# A nanobody against a Streptomyces flavin reductase-like protein

The binder covers a surface made of β-strands, a short helical stretch and neighbouring loops, where acidic side chains and arginines lie among small nonpolar patches. This surface belongs to a flavin reductase like domain-containing protein from Streptomyces.

Target sequence: MNPPTDPPTDPLGDPPAGQVDPAAFRHVLGHVPTSVCVVTTTTARGPVGVTVGSFTSVSLDPPLVVFYGGLRSASARAIVDAGRFRVNVLAEDQHEVCAAFAGRAADRFGTGTWDLAAPAGPRLDGALAWLECDVEDSYPAGDHLAVVGRVRHPEAADGRRGPLVFQRGRLSRLDPATARHTPTHPFDWWGI

Starting nanobody: QVQLVESGGALVQPGGSLRLSCAASGFILSIASMRWYRQAPGKEREWVAGITSEEGFTSYEDSVEGRFTISRDDARNTVYLQMNSLKPEDTAVYYCAALVQLAPGYSRRYWGQGTQVTVSS

Predicted structure:
């Protein structure tokens, strides 16, 4: 007669490798401040857009940028299929535009003033900056889709408004009174 | 391997018409967004027209809208650019480009070698 085995598992075994609690991950990453951008394009079914906090520069030559959307995001996939997009960098006073694209509103473009016929995708009036881009590449990155854009036309607004900033789950602005000059060295110290 | 071969570039008089073709191999058009670009001497390459992989949505640069028509023939695996009412400022090398979906979420841009269009009297 075979006796029952007492311990079914190795009590000294290590926990599964690579597991990070999603809540802890989001909490820690929330300390990293990001820009807030609305990436837009035009499809057969009308204008589409997605809010991202992941927009950044990649390369000066060629001029490349990247943003990340959910791998199953209909808007991110529509942007790749359209092959062109506009990045609208939100200014500090445009939190309501950000909220409209975060919600489930049927008419997301009803908040803010948009030129829906602008090249590459709808152009947000009053944004801090705009970039017209061609899609260069896309690739999966875990549960997200990386979309690499080649910048055709960059444009900055004339004013002195600051950016809309996202950090620790909150929308904020920079305090211009605390700004400091950077060293005069090349960008690779401070970005691209 | 992906290949795009443009043809149909020619010398034409102002007001004339021309049809460019882009024969694609190594992929089928239903998995690619197809585009035409052009580059005039001393200028940067600019987007002219595009047609999406799904639904076949077409879009055009403002200066060519109403004069140029992009289309595709999936059976022949070929994309066309019909150019009407041609102007001297349309003189350029025209490039076919594809954004090909190689796998779910993975897309890459490919270029043809270009075809010369010259509009002059």
């Amino acid at each position: 007669m075979n006796p029952p085995t007492d311990p079914p598992t190795d009590p000294l075994g290590d926990p599964p490798a690579g597991q990070v609690d999603p809540a802890a991950f989001r909490h820690v990453l929330g300390h990293v401040p990001t820009s807030v951008c609305v990436v837009t394009t035009t499809t057969a079914r009308g204008p589409v857009g997605v809010t991202v906090g992941s927009f950044t520069s990649v390369s000066l030559d060629p001029p490349l940028v990247v943003f990340y959307g959910g791998l199953r995001s209909a808007s991110a996939r529509a942007i790749v299929d359209a092959g062109r997009f506009r990045v609208n960098v939100l200014a500090e006073d445009q939190h309501e535009v950000c909220a409209a694209f975060a919600g489930r509103a049927a008419d997301r473009f009803g908040t803010g003033t948009w030129d829906l016929a602008a090249p590459a995708g709808p152009r947000l009036d009053g944004a801090l900056a705009w970039l017209e881009c061609d899609v260069e590449d896309s690739y999966p990155a875990g549960d997200h889709l990386a979309v690499v854009g080649r910048v055709r036309h960059p444009e900055a607004a004339d004013g002195r408004r600051g950016p809309l900033v996202f950090q620790r789950g909150r929308l904020s602005r920079l305090d211009p009174a605390t700004a400091r000059h950077t060293p005069t060295h090349p960008f690779d110290w401070w970005g691209i | 391997q992906v290949q795009l071969v443009e043809s149909g570039g020619a010398l034409v008089q102002p007001g004339g018409s021309l049809r460019l073709s882009c024969a694609a191999s190594g992929f089928i058009l239903s998995i690619a967004s197809m585009r035409w670009y052009r580059q005039a001497p001393g200028k940067e390459r600019e987007w002219v027209a595009g047609i999406t992989s799904e639904e076949g949505f077409t879009s055009y640069e403002d200066s060519v809208e109403g004069r140029f028509t992009i289309s595709r023939d999936d059976a022949r695996n070929t994309v066309y650019l019909q150019m009407n009412s041609l102007k001297p400022e349309d003189t350029a090398v025209y490039y076919c480009a594809a954004l090909v979906q190689l796998a779910p979420g993975y897309s890459r841009r490919y270029w043809g070698q270009g075809t010369q269009v010259t509009v002059s009297s």

Numbering runs sequentially along each chain, without an antibody scheme. The binder's CDR3 follows the target strand from Val135 to Pro140, CDR1 and CDR2 meet the helix at target Asp81, and CDR2 also reaches target Thr42 to Arg45.

All structures and binding effects here are computed; none is measured. Each round makes one or more replacements in the template, the best design so far.

## The helix and the strand

Round 1 pairs E55V with G105S, and owing to these replacements the modelled complex weakens greatly. In the template, binder Glu55 forms a salt bridge with target Arg45, while the backbone of binder Gly105 hydrogen-bonds to target Ser138 and Tyr139. The variant has no reliable pose, so lost charge pairing and a disturbed backbone both remain possible causes.

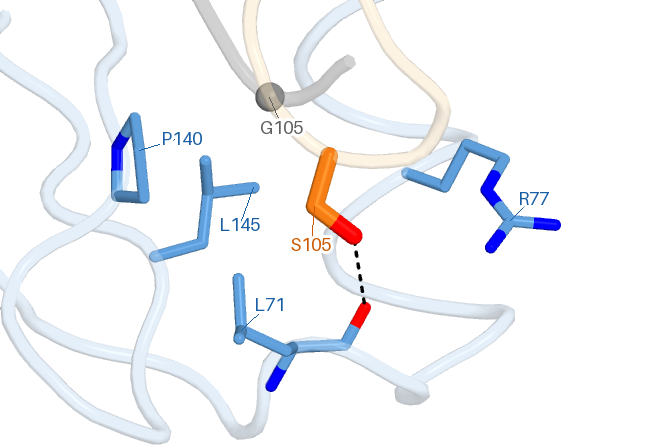
G105S near target Leu71, Arg77, Pro140 and Leu145, with the old side chain gray, the new one orange and target residues blue. The close-ups each come from a single predicted structure, whose polar contacts are dashed; a bond that most other predictions lack is treated as absent in the text.

Under S33K and E54Y, in round 2, predicted affinity goes down sharply. Binder Ser33 hydrogen-bonds to the backbone and side chain of target Asp81, which binder Glu54 only grazes. Lysine might seem to suit an aspartate, but may be too long here. The variant cannot be placed confidently, and neither replacement can be blamed alone.

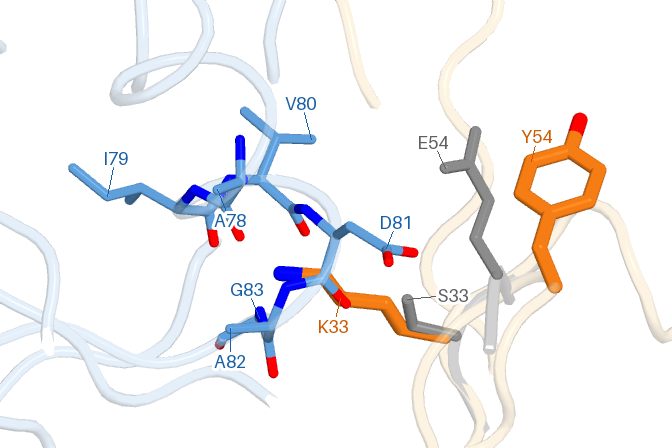
S33K and E54Y laid onto the template's pose, beside target Ala78 to Gly83.

Round 3 is S107D: predicted binding deteriorates severely versus the template. Binder Ser107 hydrogen-bonds to target Ser138 through both backbone and hydroxyl. No dependable pose emerges for aspartate, which plausibly suffers from bringing negative charge to an already acidic strand.

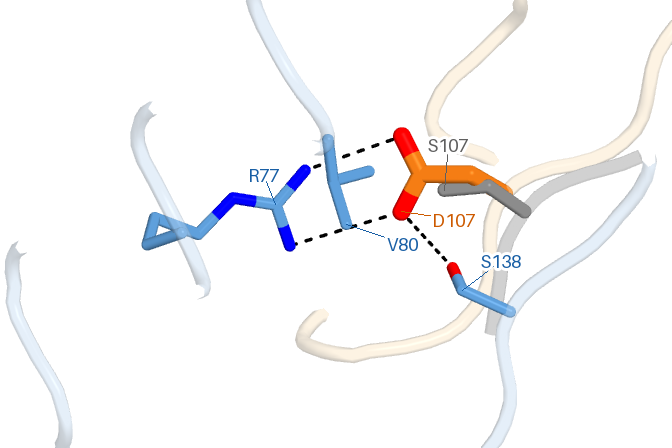
S107D with target Arg77, Val80 and Ser138.

Next to the template, the R109Y variant of round 4 is predicted to bind far worse. Binder Arg109 hydrogen-bonds to the backbone of target Val135 and engages target Glu136 through backbone pairing, packing and a salt bridge. Tyrosine's contacts are unresolved, but a neutral ring cannot supply that charge.

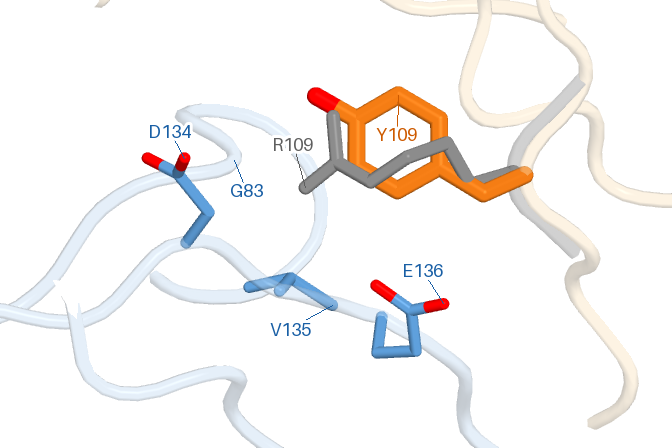
R109Y laid onto the template's pose, near target Asp134, Val135 and Glu136.

Owing to R109K, in round 5, the modelled complex strengthens. Lysine keeps arginine's contacts with target Val135 and Glu136, and binder Ser33 gains packing against target Asp81. The lysine also lies near the like charge of target Arg152, so the contacts do not clearly explain the gain. This variant becomes the template.

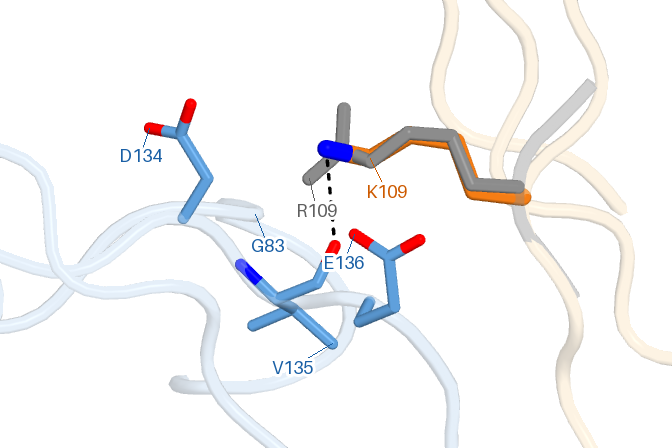
R109K with target Asp134, Val135 and Glu136.

Under L99Y, in round 6, expected affinity drops steeply. Binder Leu99 in CDR3 rests against target Val80 and Val135, bridging helix and strand. The variant lacks a trustworthy pose; a larger ring with a polar tip probably fits this nonpolar spot poorly.

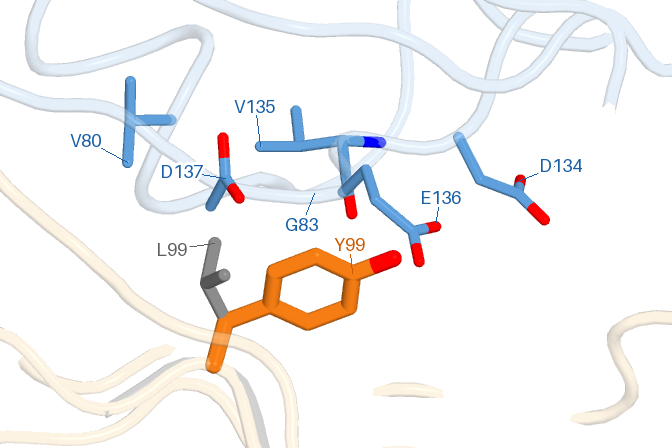
L99Y laid onto the template's pose, near target Val80 and Asp134 to Asp137.

Round 7 combines S33H and S107N: computed binding falls far below the template's. Binder Ser33 sits against target Asp81 and bonds to its backbone, while binder Ser107 pairs backbones with target Ser138. Both replacements add bulk at close contacts, but the new arrangement is uncertain and their effects cannot be separated.

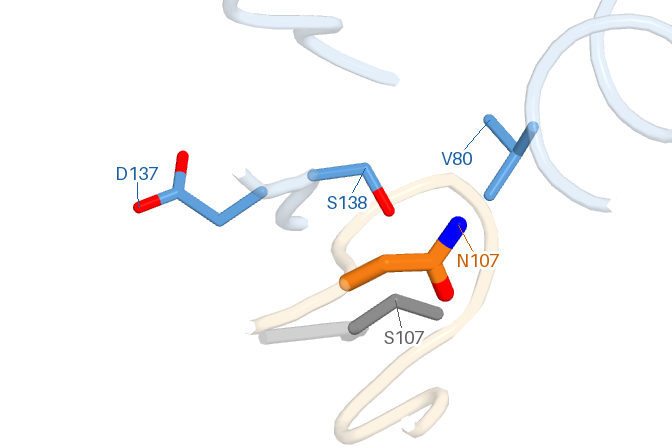
S107N laid onto the template's pose, near target Val80, Asp137 and Ser138.

Next to the template, round 8's S33R variant is expected to bind much worse. It gives up the serine that nestles against target Asp81 and finds no convincing pose. This isolated replacement suggests that small size matters more at binder position 33 than a complementary charge.

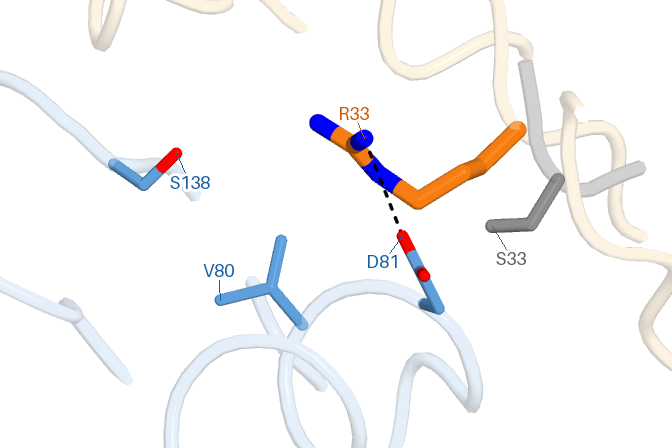
S33R with target Val80, Asp81 and Ser138.

Owing to G105W, in round 9, the predicted complex weakens greatly. Binder Gly105 lays its backbone against target Ser138 and Tyr139, whereas the tryptophan variant cannot be positioned reliably. Glycine may allow a close approach or backbone shape that side chains hinder, which would also fit round 1.

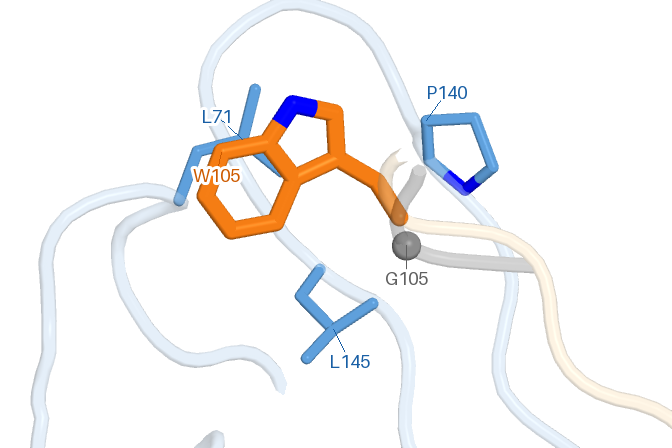
G105W with target Leu71, Pro140 and Leu145.

## The strand and the surrounding loops

Under P104E and S107T, in round 10, predicted affinity goes up substantially. Binder Pro104 only brushes target Pro140, whereas Glu104 forms a salt bridge with target Arg72 in a loop. Binder Thr107 keeps the backbone pairing with target Ser138, hydrogen-bonds through its hydroxyl and, with its extra methyl group, packs against target Val80. Elsewhere, binder Arg35 gains a hydrogen bond to the backbone of target Ala82, and binder Leu99 loses its packing with Val80. Either replacement could drive the gain, and both enter the template.

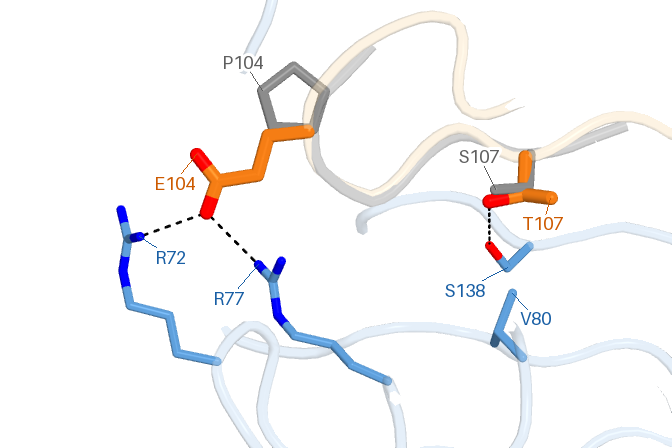
P104E and S107T with target Arg72, Arg77, Val80 and Ser138.

Round 11 is E55L: modelled binding deteriorates versus the template. Binder Glu55 lies against target Ala44 and pairs with target Arg45, while leucine scarcely reaches Ala44 and has no charge to offer. The salt bridge from binder Glu104 to target Arg72 also disappears, so the cost may extend beyond CDR2.

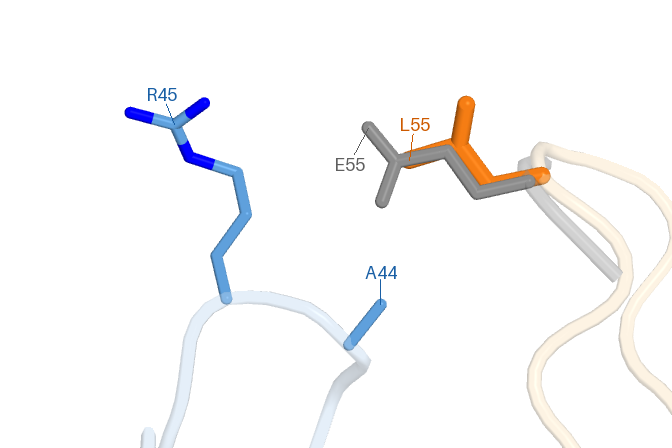
E55L with target Ala44 and Arg45.

Next to the template, the variant with S53Y and T107W in round 12 is predicted to bind far worse. Binder Ser53 hydrogen-bonds to target Asp81, and binder Thr107 fits against target Val80 and Ser138. Aromatic rings could crowd either site, though no credible pose is available to show which.

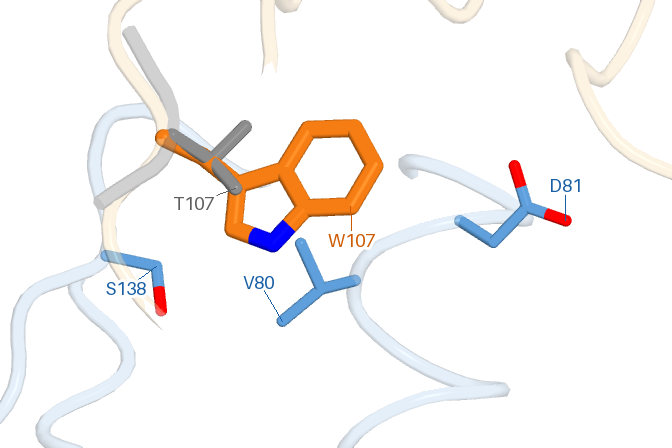
T107W with target Val80, Asp81 and Ser138.

Owing to E104W, in round 13, the computed complex weakens. The binder trades its salt bridge with target Arg72 for packing against target Leu71. At this loop, charge pairing appears to be worth more than added nonpolar contact.

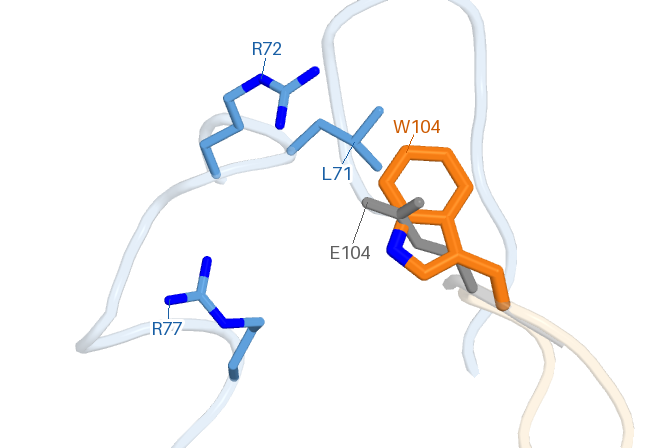
E104W with target Leu71, Arg72 and Arg77.

## Where the helix approaches the strand

Under R35H, in round 14, predicted affinity goes up. Binder Arg35 in CDR1 hydrogen-bonds to the backbones of target Ala82 and Gly83 and packs against Gly83, whereas histidine makes only glancing contact with them. The contacts therefore do not explain the improvement. His35 joins the template.

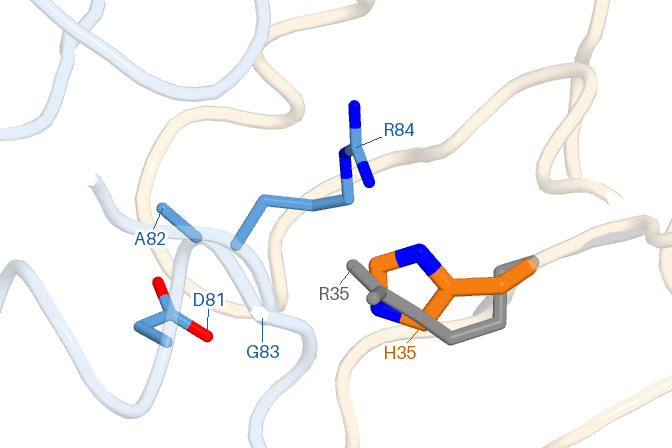
R35H with target Asp81, Ala82, Gly83 and Arg84.

Round 15 is K109Y: expected binding deteriorates sharply versus the template. In this template, binder Lys109 retains only its hydrogen bond to the backbone of target Val135, and the tyrosine variant again has no reliable pose. Together with round 4, this suggests that a flexible, positive side chain suits the acidic strand better than a rigid ring.

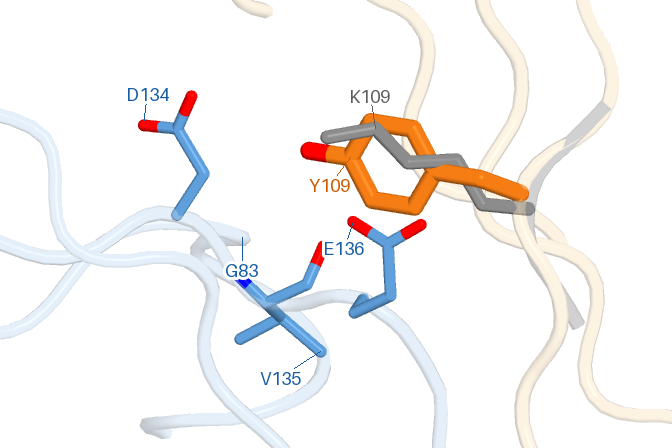
K109Y laid onto the template's pose, near target Asp134, Val135 and Glu136.

## The interface as a whole

The best design of the series carries R35H, P104E, S107T and R109K, and its predicted binding is far better than the starting nanobody's, with a confidently modelled interface.

Its sequence: QVQLVESGGALVQPGGSLRLSCAASGFILSIASMHWYRQAPGKEREWVAGITSEEGFTSYEDSVEGRFTISRDDARNTVYLQMNSLKPEDTAVYYCAALVQLAEGYTRKYWGQGTQVTVSS

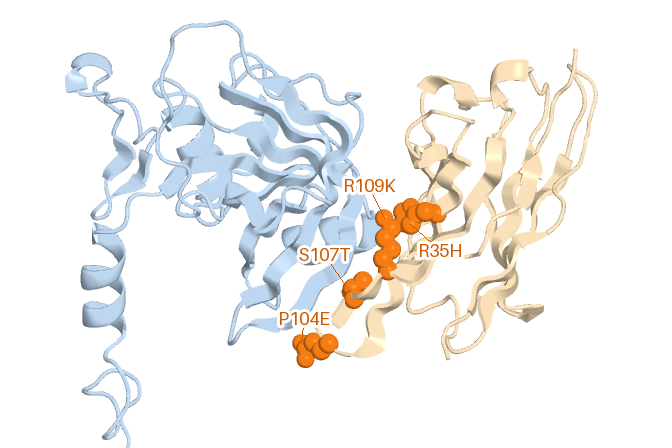
The whole final complex, target pale blue and binder pale orange, with side chains that differ from the start as orange spheres.

Along the target strand, the predictions favor a CDR3 that pairs backbones with Ser138 and Tyr139, using glycine at binder position 105 and a small hydroxyl side chain at 107, threonine in the best design. They prefer leucine to tyrosine at 99, and lysine to arginine at 109. At the helix, they favor serines at binder positions 33 and 53 beside target Asp81, and histidine over arginine at 35. At the loops, they favor glutamates at binder positions 55 and 104, facing target Arg45 and Arg72.

Binder Tyr37, Trp47, Phe57 and Tyr106 supply aromatic packing, although no round tests them. Elsewhere, every variant that introduces tyrosine or tryptophan ranks lower. The predictions thus favor keeping the close contacts compact and the loop charges paired, while avoiding bulk at binder positions 33, 99 and 105, negative charge at 107 and tyrosine at 109.